The target is alpha-1,2-mannosidase from Emiliania huxleyi.

Target sequence: MLAAAAAVAGALPPMPDSLAEAANAVREEGRSTWAAYYKHARGFDSLRPLSHRGVNDWGSVGMMAIDCLDTLWLMNLTAEFKQARSIVEEIDYTPAGREARSVSTFEMTIRGLGGLLSAHALSGDRLFLRKAEQLGEALNTAFVPGRFPLPSVSLKKPGAGLPPLTSRLNDAL

Starting binder sequence: GISLWDALGEIVKARLQTRAEAVIKLAEMIKKPKDDDDDDDKKIIKKLIKLLLRMFPESGEDGEIKELFKNNPEFRNAFFNS

Backbone model:
Amino acid sequence: MLAAAAAVAGALPPMPDSLAEAANAVREEGRSTWAAYYKHARGFDSLRPLSHRGVNDWGSVGMMAIDCLDTLWLMNLTAEFKQARSIVEEIDYTPAGREARSVSTFEMTIRGLGGLLSAHALSGDRLFLRKAEQLGEALNTAFVPGRFPLPSVSLKKPGAGLPPLTSRLNDAL
Amino acid sequence: GISLWDALGEIVKARLQTRAEAVIKLAEMIKKPKDDDDDDDKKIIKKLIKLLLRMFPESGEDGEIKELFKNNPEFRNAFFNS
């Protein structure tokens, strides 16, 4: 009687963990989205959703790769992280490698510099620190002590985004 | 279901929180005793974090990123007042 009761109370299959299923679904959606970018627009700032063509609407810095680095790392998408790393490695962030057009100071600082610093902090990879330093030297020209940063900056000609009629204390000194 | 606008808002918020946490982690690495190679990297990281922090206004506004930096006063002092 006791042995029969123990056999009936035996192991039931574990309930599926709905949180683990939801987390895996989010991770697979991230993998799919990255794969589309890597296939059609590798090295471009973004992928146009209708034409599946790459566009350089952020000054050709590979913005999609930079923006995704920390997310790919945190999702354990290691192969995709290495792909993003290879894109960043191939881009020259010094003025020699930049387009002449100005870019938003705020967006480039938060997304560009922030993304590279975050990737360095998470991975320990000094590649991202070196690239962040290159980008940051250009961005620094938009930051005036005691004033709100300039709204745009040229990555090819740092300082060219400053208003030509604006009197600055640094210019007077 | 979740609306598209709500989902976009949560993605943006999570990315900003991740970057704030990474900045905090780097600031803690800077404060620890290090060898000579770490000193060069600390100088670079400090300069770059100072630029990043200039993007977050201090007056009148509340946010998750601002609260993270509020909880690390030595980090804030090192980058805003140095």

All structures here were predicted, and every outcome comes from a calculation on the modelled interface rather than a measurement.

## Design 1: R54->F

R54->F was disfavored by the calculation relative to the starting binder, our first reference. In the binder's second helix, R54 had rested against target F143 and hydrogen bonded to the backbone of V144 and R147. The variant could not be placed reliably, but a phenyl ring cannot donate those bonds, which probably explains the loss.

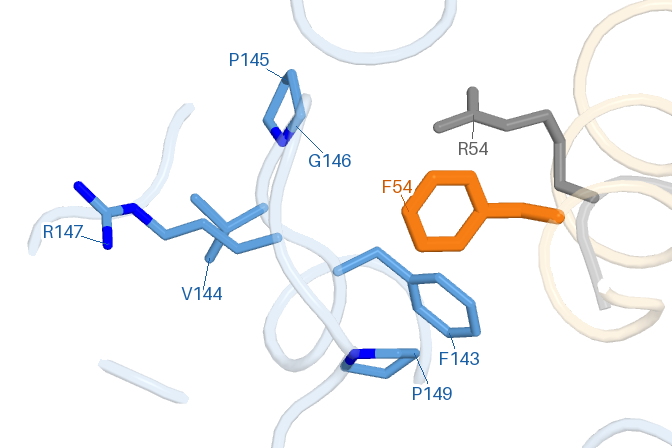
R54->F near target F143, V144 and R147, with the old side chain gray, the new one orange and target residues blue. Dashes in these pictures mark polar contacts in a single prediction; a bond that most other predictions lack is treated as absent in the text.

## Design 2: R19->L + I45->L + L52->Q

R19->L + I45->L + L52->Q gave a poorer predicted binder. R19, in the first helix, had formed salt bridges with target D67 and D70 and a hydrogen bond to the I110 backbone. In the second helix, I45 had touched target L129, and L52 had met T109 and I110. The new pose was uncertain, but removing a charged anchor and putting an amide on a nonpolar patch were both plausible costs.

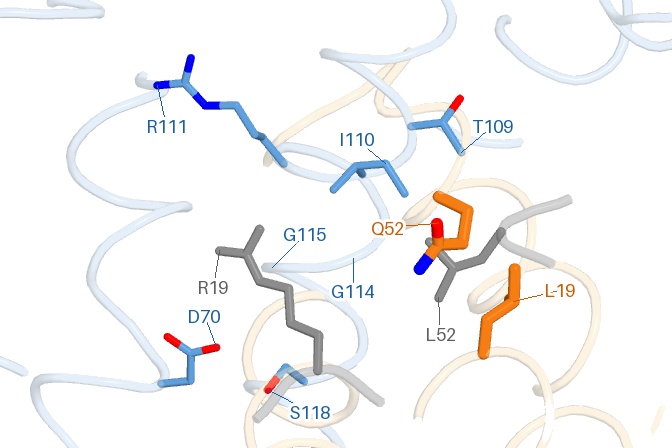
R19->L and L52->Q laid onto the reference pose, near target D70, T109 and I110.

## Design 3: R15->F + L26->A + D41->E

With R15->F + L26->A + D41->E, the modelled interface deteriorated. Phenylalanine could not reproduce the salt bridge and backbone hydrogen bond from binder R15 to target D67, and alanine offered less surface than L26 had to target L117 and A121. Glutamate kept the charge with which D41 had paired with target R126. No dependable pose emerged, and the three effects could not be separated.

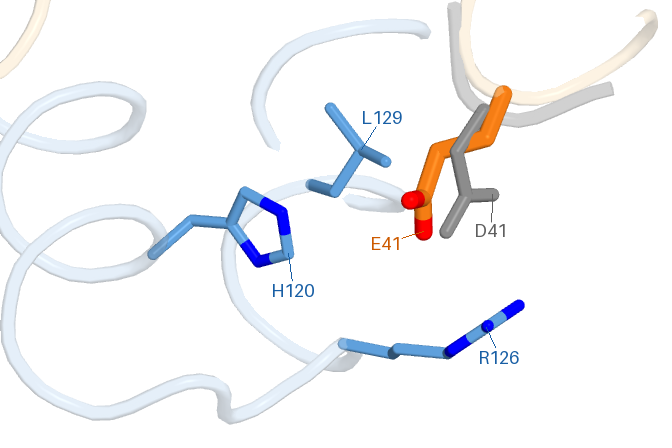
D41->E beside target H120, R126 and L129.

## Design 4: R15->H

R15->H left the calculated outcome essentially unchanged, and the reference stayed. Shorter and mostly neutral, histidine is an unlikely substitute in a salt bridge with target D67, so that pairing may have contributed little at this stage. With the variant's placement unresolved, I could not say whether anything replaced it.

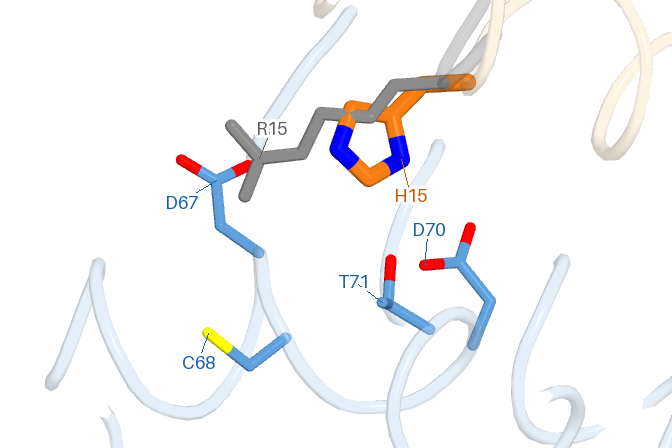
R15->H laid onto the reference pose, near target D67, D70 and T71.

## Design 5: R15->D + D41->Q + L51->E

The calculation disfavored R15->D + D41->Q + L51->E. The swaps put an acid where the binder had faced target D67, neutralized the partner of target R126, and charged a second-helix position that had lain against target L113, G136, N140 and F143. Repulsion, a lost ion pair or a partly buried carboxylate could each have mattered, though there was no trustworthy pose to check.

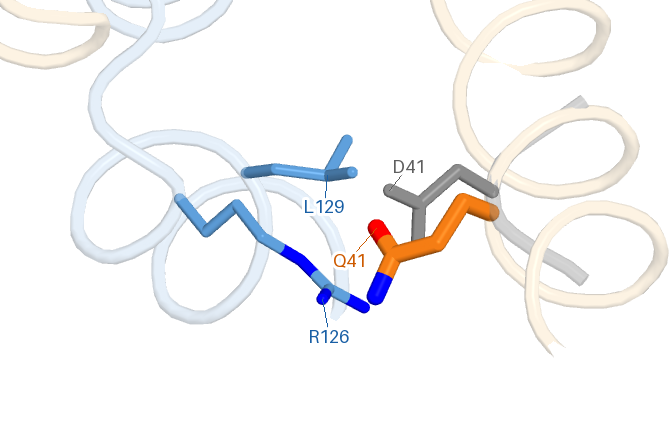
D41->Q laid onto the reference pose, beside target R126 and L129.

## Design 6: A22->G + V23->L + L52->V

A22->G + V23->L + L52->V made a better predicted binder and became the reference. In the first helix, A22 had sat against target S118, whereas glycine only grazed A121. V23 had lacked a consistent partner, but the longer leucine reached target L117. In the second helix, shortening L52 to valine moved its contact from target T109 and I110 to L113. Together, the swaps may have seated the helices better on the target's leucines.

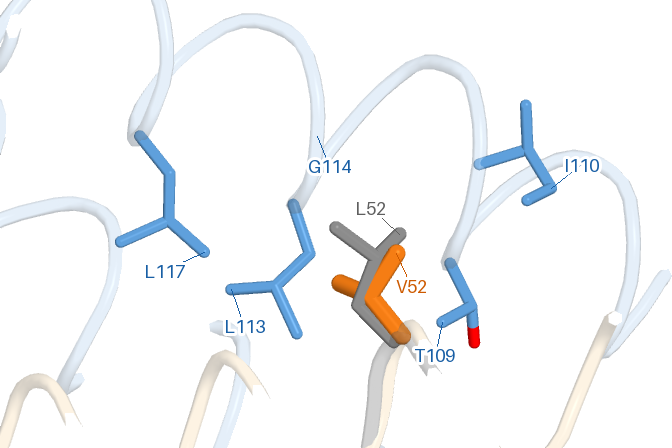
L52->V among target T109, I110, L113 and L117.

## Design 7: L26->P + L51->M + V52->L

L26->P + L51->M + V52->L was strongly disfavored by the calculation, and no clear binding mode emerged. Proline lacks a backbone NH, so it may have distorted the first helix where L26 met target L117 and A121. The other swaps put a more flexible chain at the position facing target L113, N140 and F143, and undid the recent valine. I would suspect proline first, although it was not tested alone.

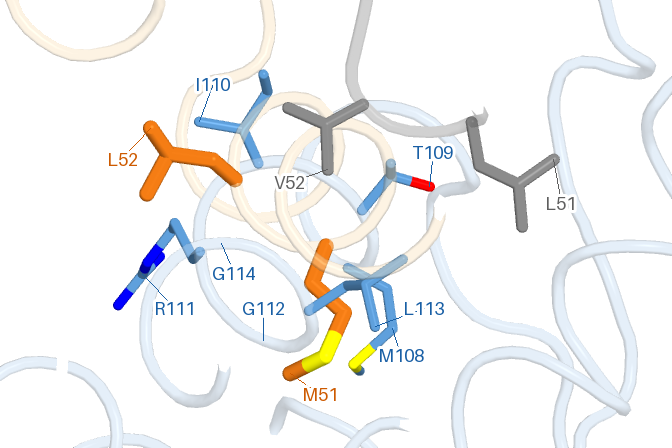
L51->M and V52->L laid onto the reference pose, near target T109, I110 and L113.

## Design 8: L48->G + L51->M

The modelled interface deteriorated with L48->G + L51->M. L48 had been central to the binder's second helix, contacting target L113, L117, A132 and E133. Glycine would leave that space empty and tends to destabilize helices, which methionine one turn away seemed unlikely to offset. This remains an inference, since the variant's position was poorly defined.

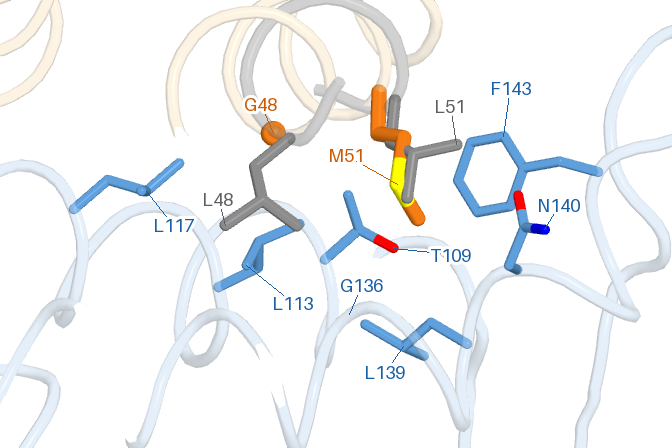
L48->G and L51->M near target L113, L117, N140 and F143.

## Design 9: D41->E + R54->H

D41->E + R54->H produced a poorer predicted binder, without a reliable pose. Glutamate preserved the charge facing target R126. Histidine, however, would struggle to match the reach of R54, which in this reference touched target F143 and hydrogen bonded to the R147 backbone. Losing that reach would fit the phenylalanine result too, though the longer acid could not be cleared.

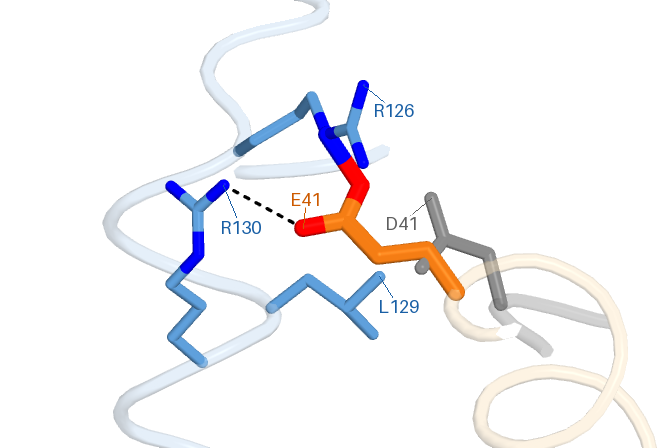
D41->E near target R126, L129 and R130.

## Design 10: L23->M + L26->V + F56->N

L23->M + L26->V + F56->N made a much poorer predicted binder. Both leucines had leaned on target L117, with L26 also touching A121, while F56, in the loop after the second helix, had covered target I110. The model could not settle on a placement. Reshaping two nonpolar contacts while making a third polar may have disrupted too much packing at once.

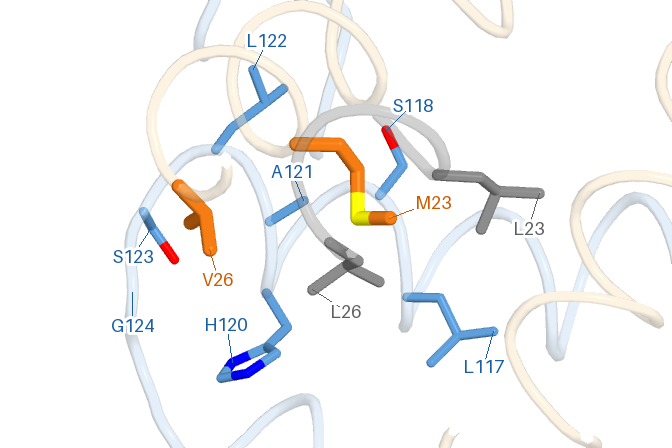
L23->M and L26->V laid onto the reference pose, near target L117, S118 and A121.

## Design 11: L26->E + K47->R + L51->F

With L26->E + K47->R + L51->F, the modelled interface deteriorated sharply. Glutamate brought charge to the position facing nonpolar target L117 and A121, and phenylalanine may have crowded the space by L113, N140 and F143. Arginine could in principle have kept the salt bridge from binder K47 to target E137, making it the mildest swap chemically. The pose was too uncertain to confirm any of this.

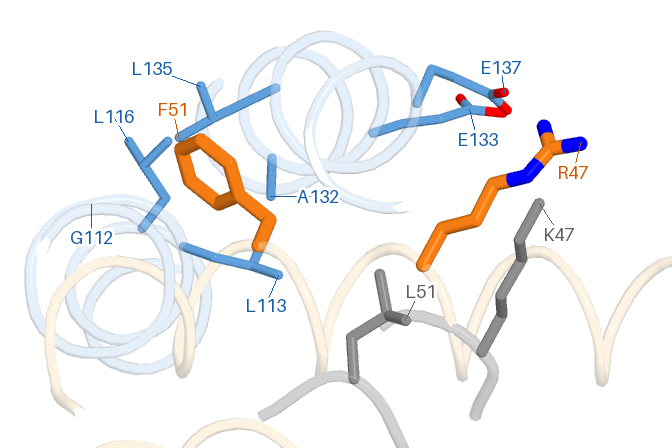
K47->R and L51->F laid onto the reference pose, near target L113, E133 and E137.

## Design 12: L4->E + M55->A + E64->A

L4->E + M55->A + E64->A was disfavored by the calculation and gave no convincing placement. Neither L4, in the binder's N-terminal loop, nor E64, in its third helix, had held a steady target contact. M55, at the end of the second helix, had touched target F106, T109, I110, F143 and P149. Alanine would cover less of that patch, but the other swaps could also have acted through the binder's conformation.

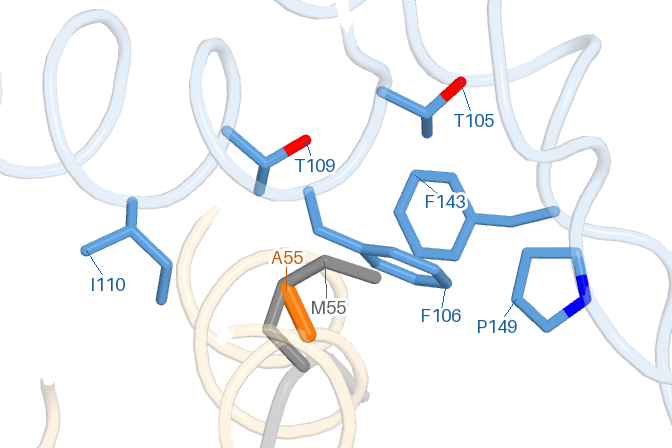
M55->A beside target F106, T109, I110, F143 and P149.

## Design 13: V12->S

V12->S was favored by the calculation and became the reference. Neither valine nor serine at this loop position contacted the target consistently, so local packing did not explain the gain. Instead, the pose shifted: binder L16 met target I110, R19 gained a hydrogen bond to the R111 backbone, and K25 lay against A121. A small polar residue just before the first helix may have let it settle differently.

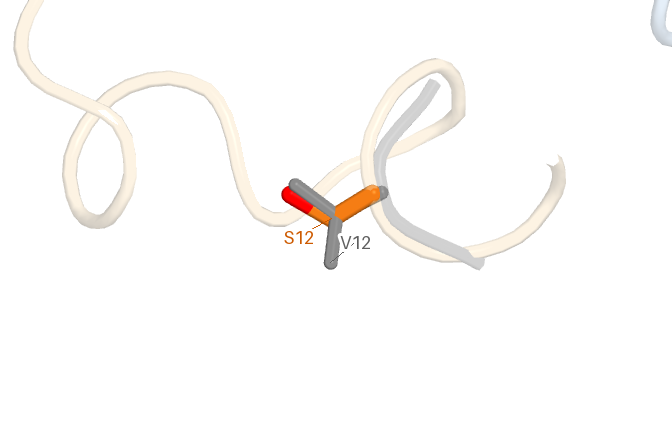
V12->S, with no target residue close enough to be drawn.

## Design 14: L8->S + T18->I + M55->A

The modelled interface improved with L8->S + T18->I + M55->A, and all three were carried forward. In the loop, L8 had lacked a steady contact, and serine just brushed target R111. In the first helix, T18 had touched only target D70, while the more hydrophobic isoleucine also reached T71 and L74. A55 kept target F106, T109 and I110 but gave up F143 and P149.

Elsewhere, binder L4, W5 and K25 gained contacts with target T71, T33 and L122, respectively, while F56 lost I110. M55->A had now appeared in both a favored and a disfavored design, so its effect probably depended on context or was outweighed by the other swaps.

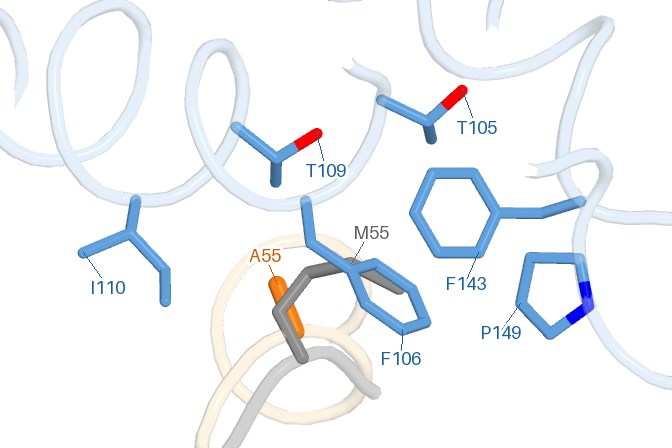
M55->A near target T105, F106, T109, I110 and F143.

## Design 15: E21->L + D41->E

E21->L + D41->E gave a better predicted binder and replaced the reference. Position 21, in the first helix, had no persistent target contact before or after. E41 kept the aspartate's salt bridge to target R126 and its contact with L129. These contacts did not explain the gain, though leucine may have stabilized the helix. D41->E had also appeared in two disfavored designs and was never tested alone, so its own contribution remained unknown.

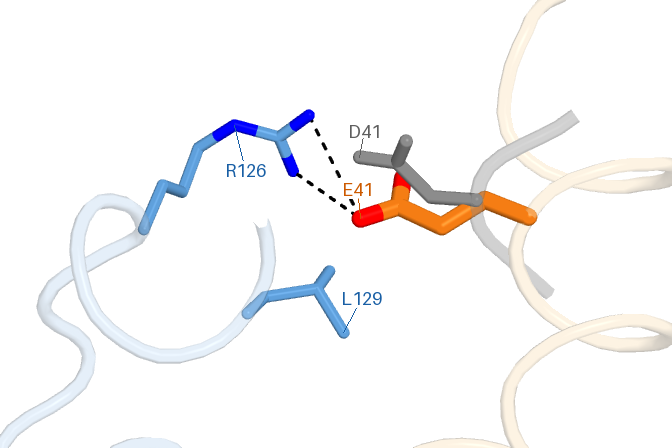
D41->E next to target R126 and L129.

## The resulting complex

Design 15 was the best overall, a far better predicted binder than the start, with a confidently modelled interface. It carried L8->S + V12->S + T18->I + E21->L + A22->G + V23->L + D41->E + L52->V + M55->A.

Final binder sequence: GISLWDASGEISKARLQIRALGLIKLAEMIKKPKDDDDDDEKKIIKKLIKLVLRAFPESGEDGEIKELFKNNPEFRNAFFNS

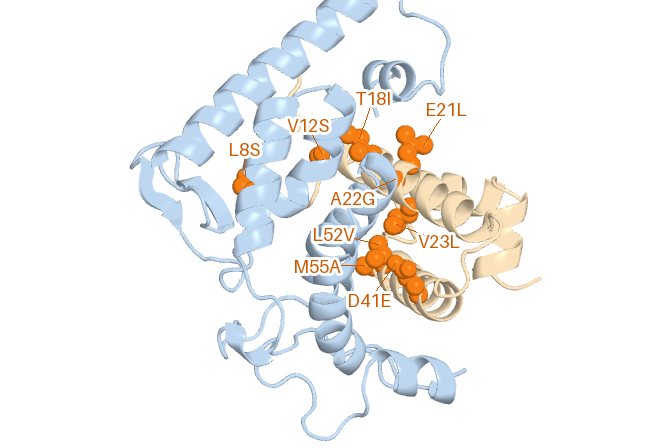
The final complex, with the target pale blue, the binder pale orange and side chains that differ from the start as orange spheres.

## What the predictions favor

The predictions favored a nonpolar face spanning two binder helices. L23 and L26 covered target L117, with L26 also reaching A121, while L48, L51 and V52 gathered around target L113. Small A55 sufficed against target F106, T109 and I110, and F56 again touched I110 in the final model. At the other end, I18 met target T71 and L74, and W5 lay among T33, L72, M75 and L77.

Around this face, the models favored arginine at binder position 19 for target D67 and D70, an acid at 41 for target R126, and arginine at 54. That last residue ended up against target F143 and P149 without its earlier hydrogen bonds, so its length may matter as much as its polarity. R15 also paired with target D67, although histidine was tolerated early on. Serine was favored at binder position 12, apparently through its effect on the pose.

The calculations argued against replacing R54 with a ring and, less directly because the swaps came in groups, against removing R19, putting proline or charge at 26, emptying 48, or adding charge or bulk at 51.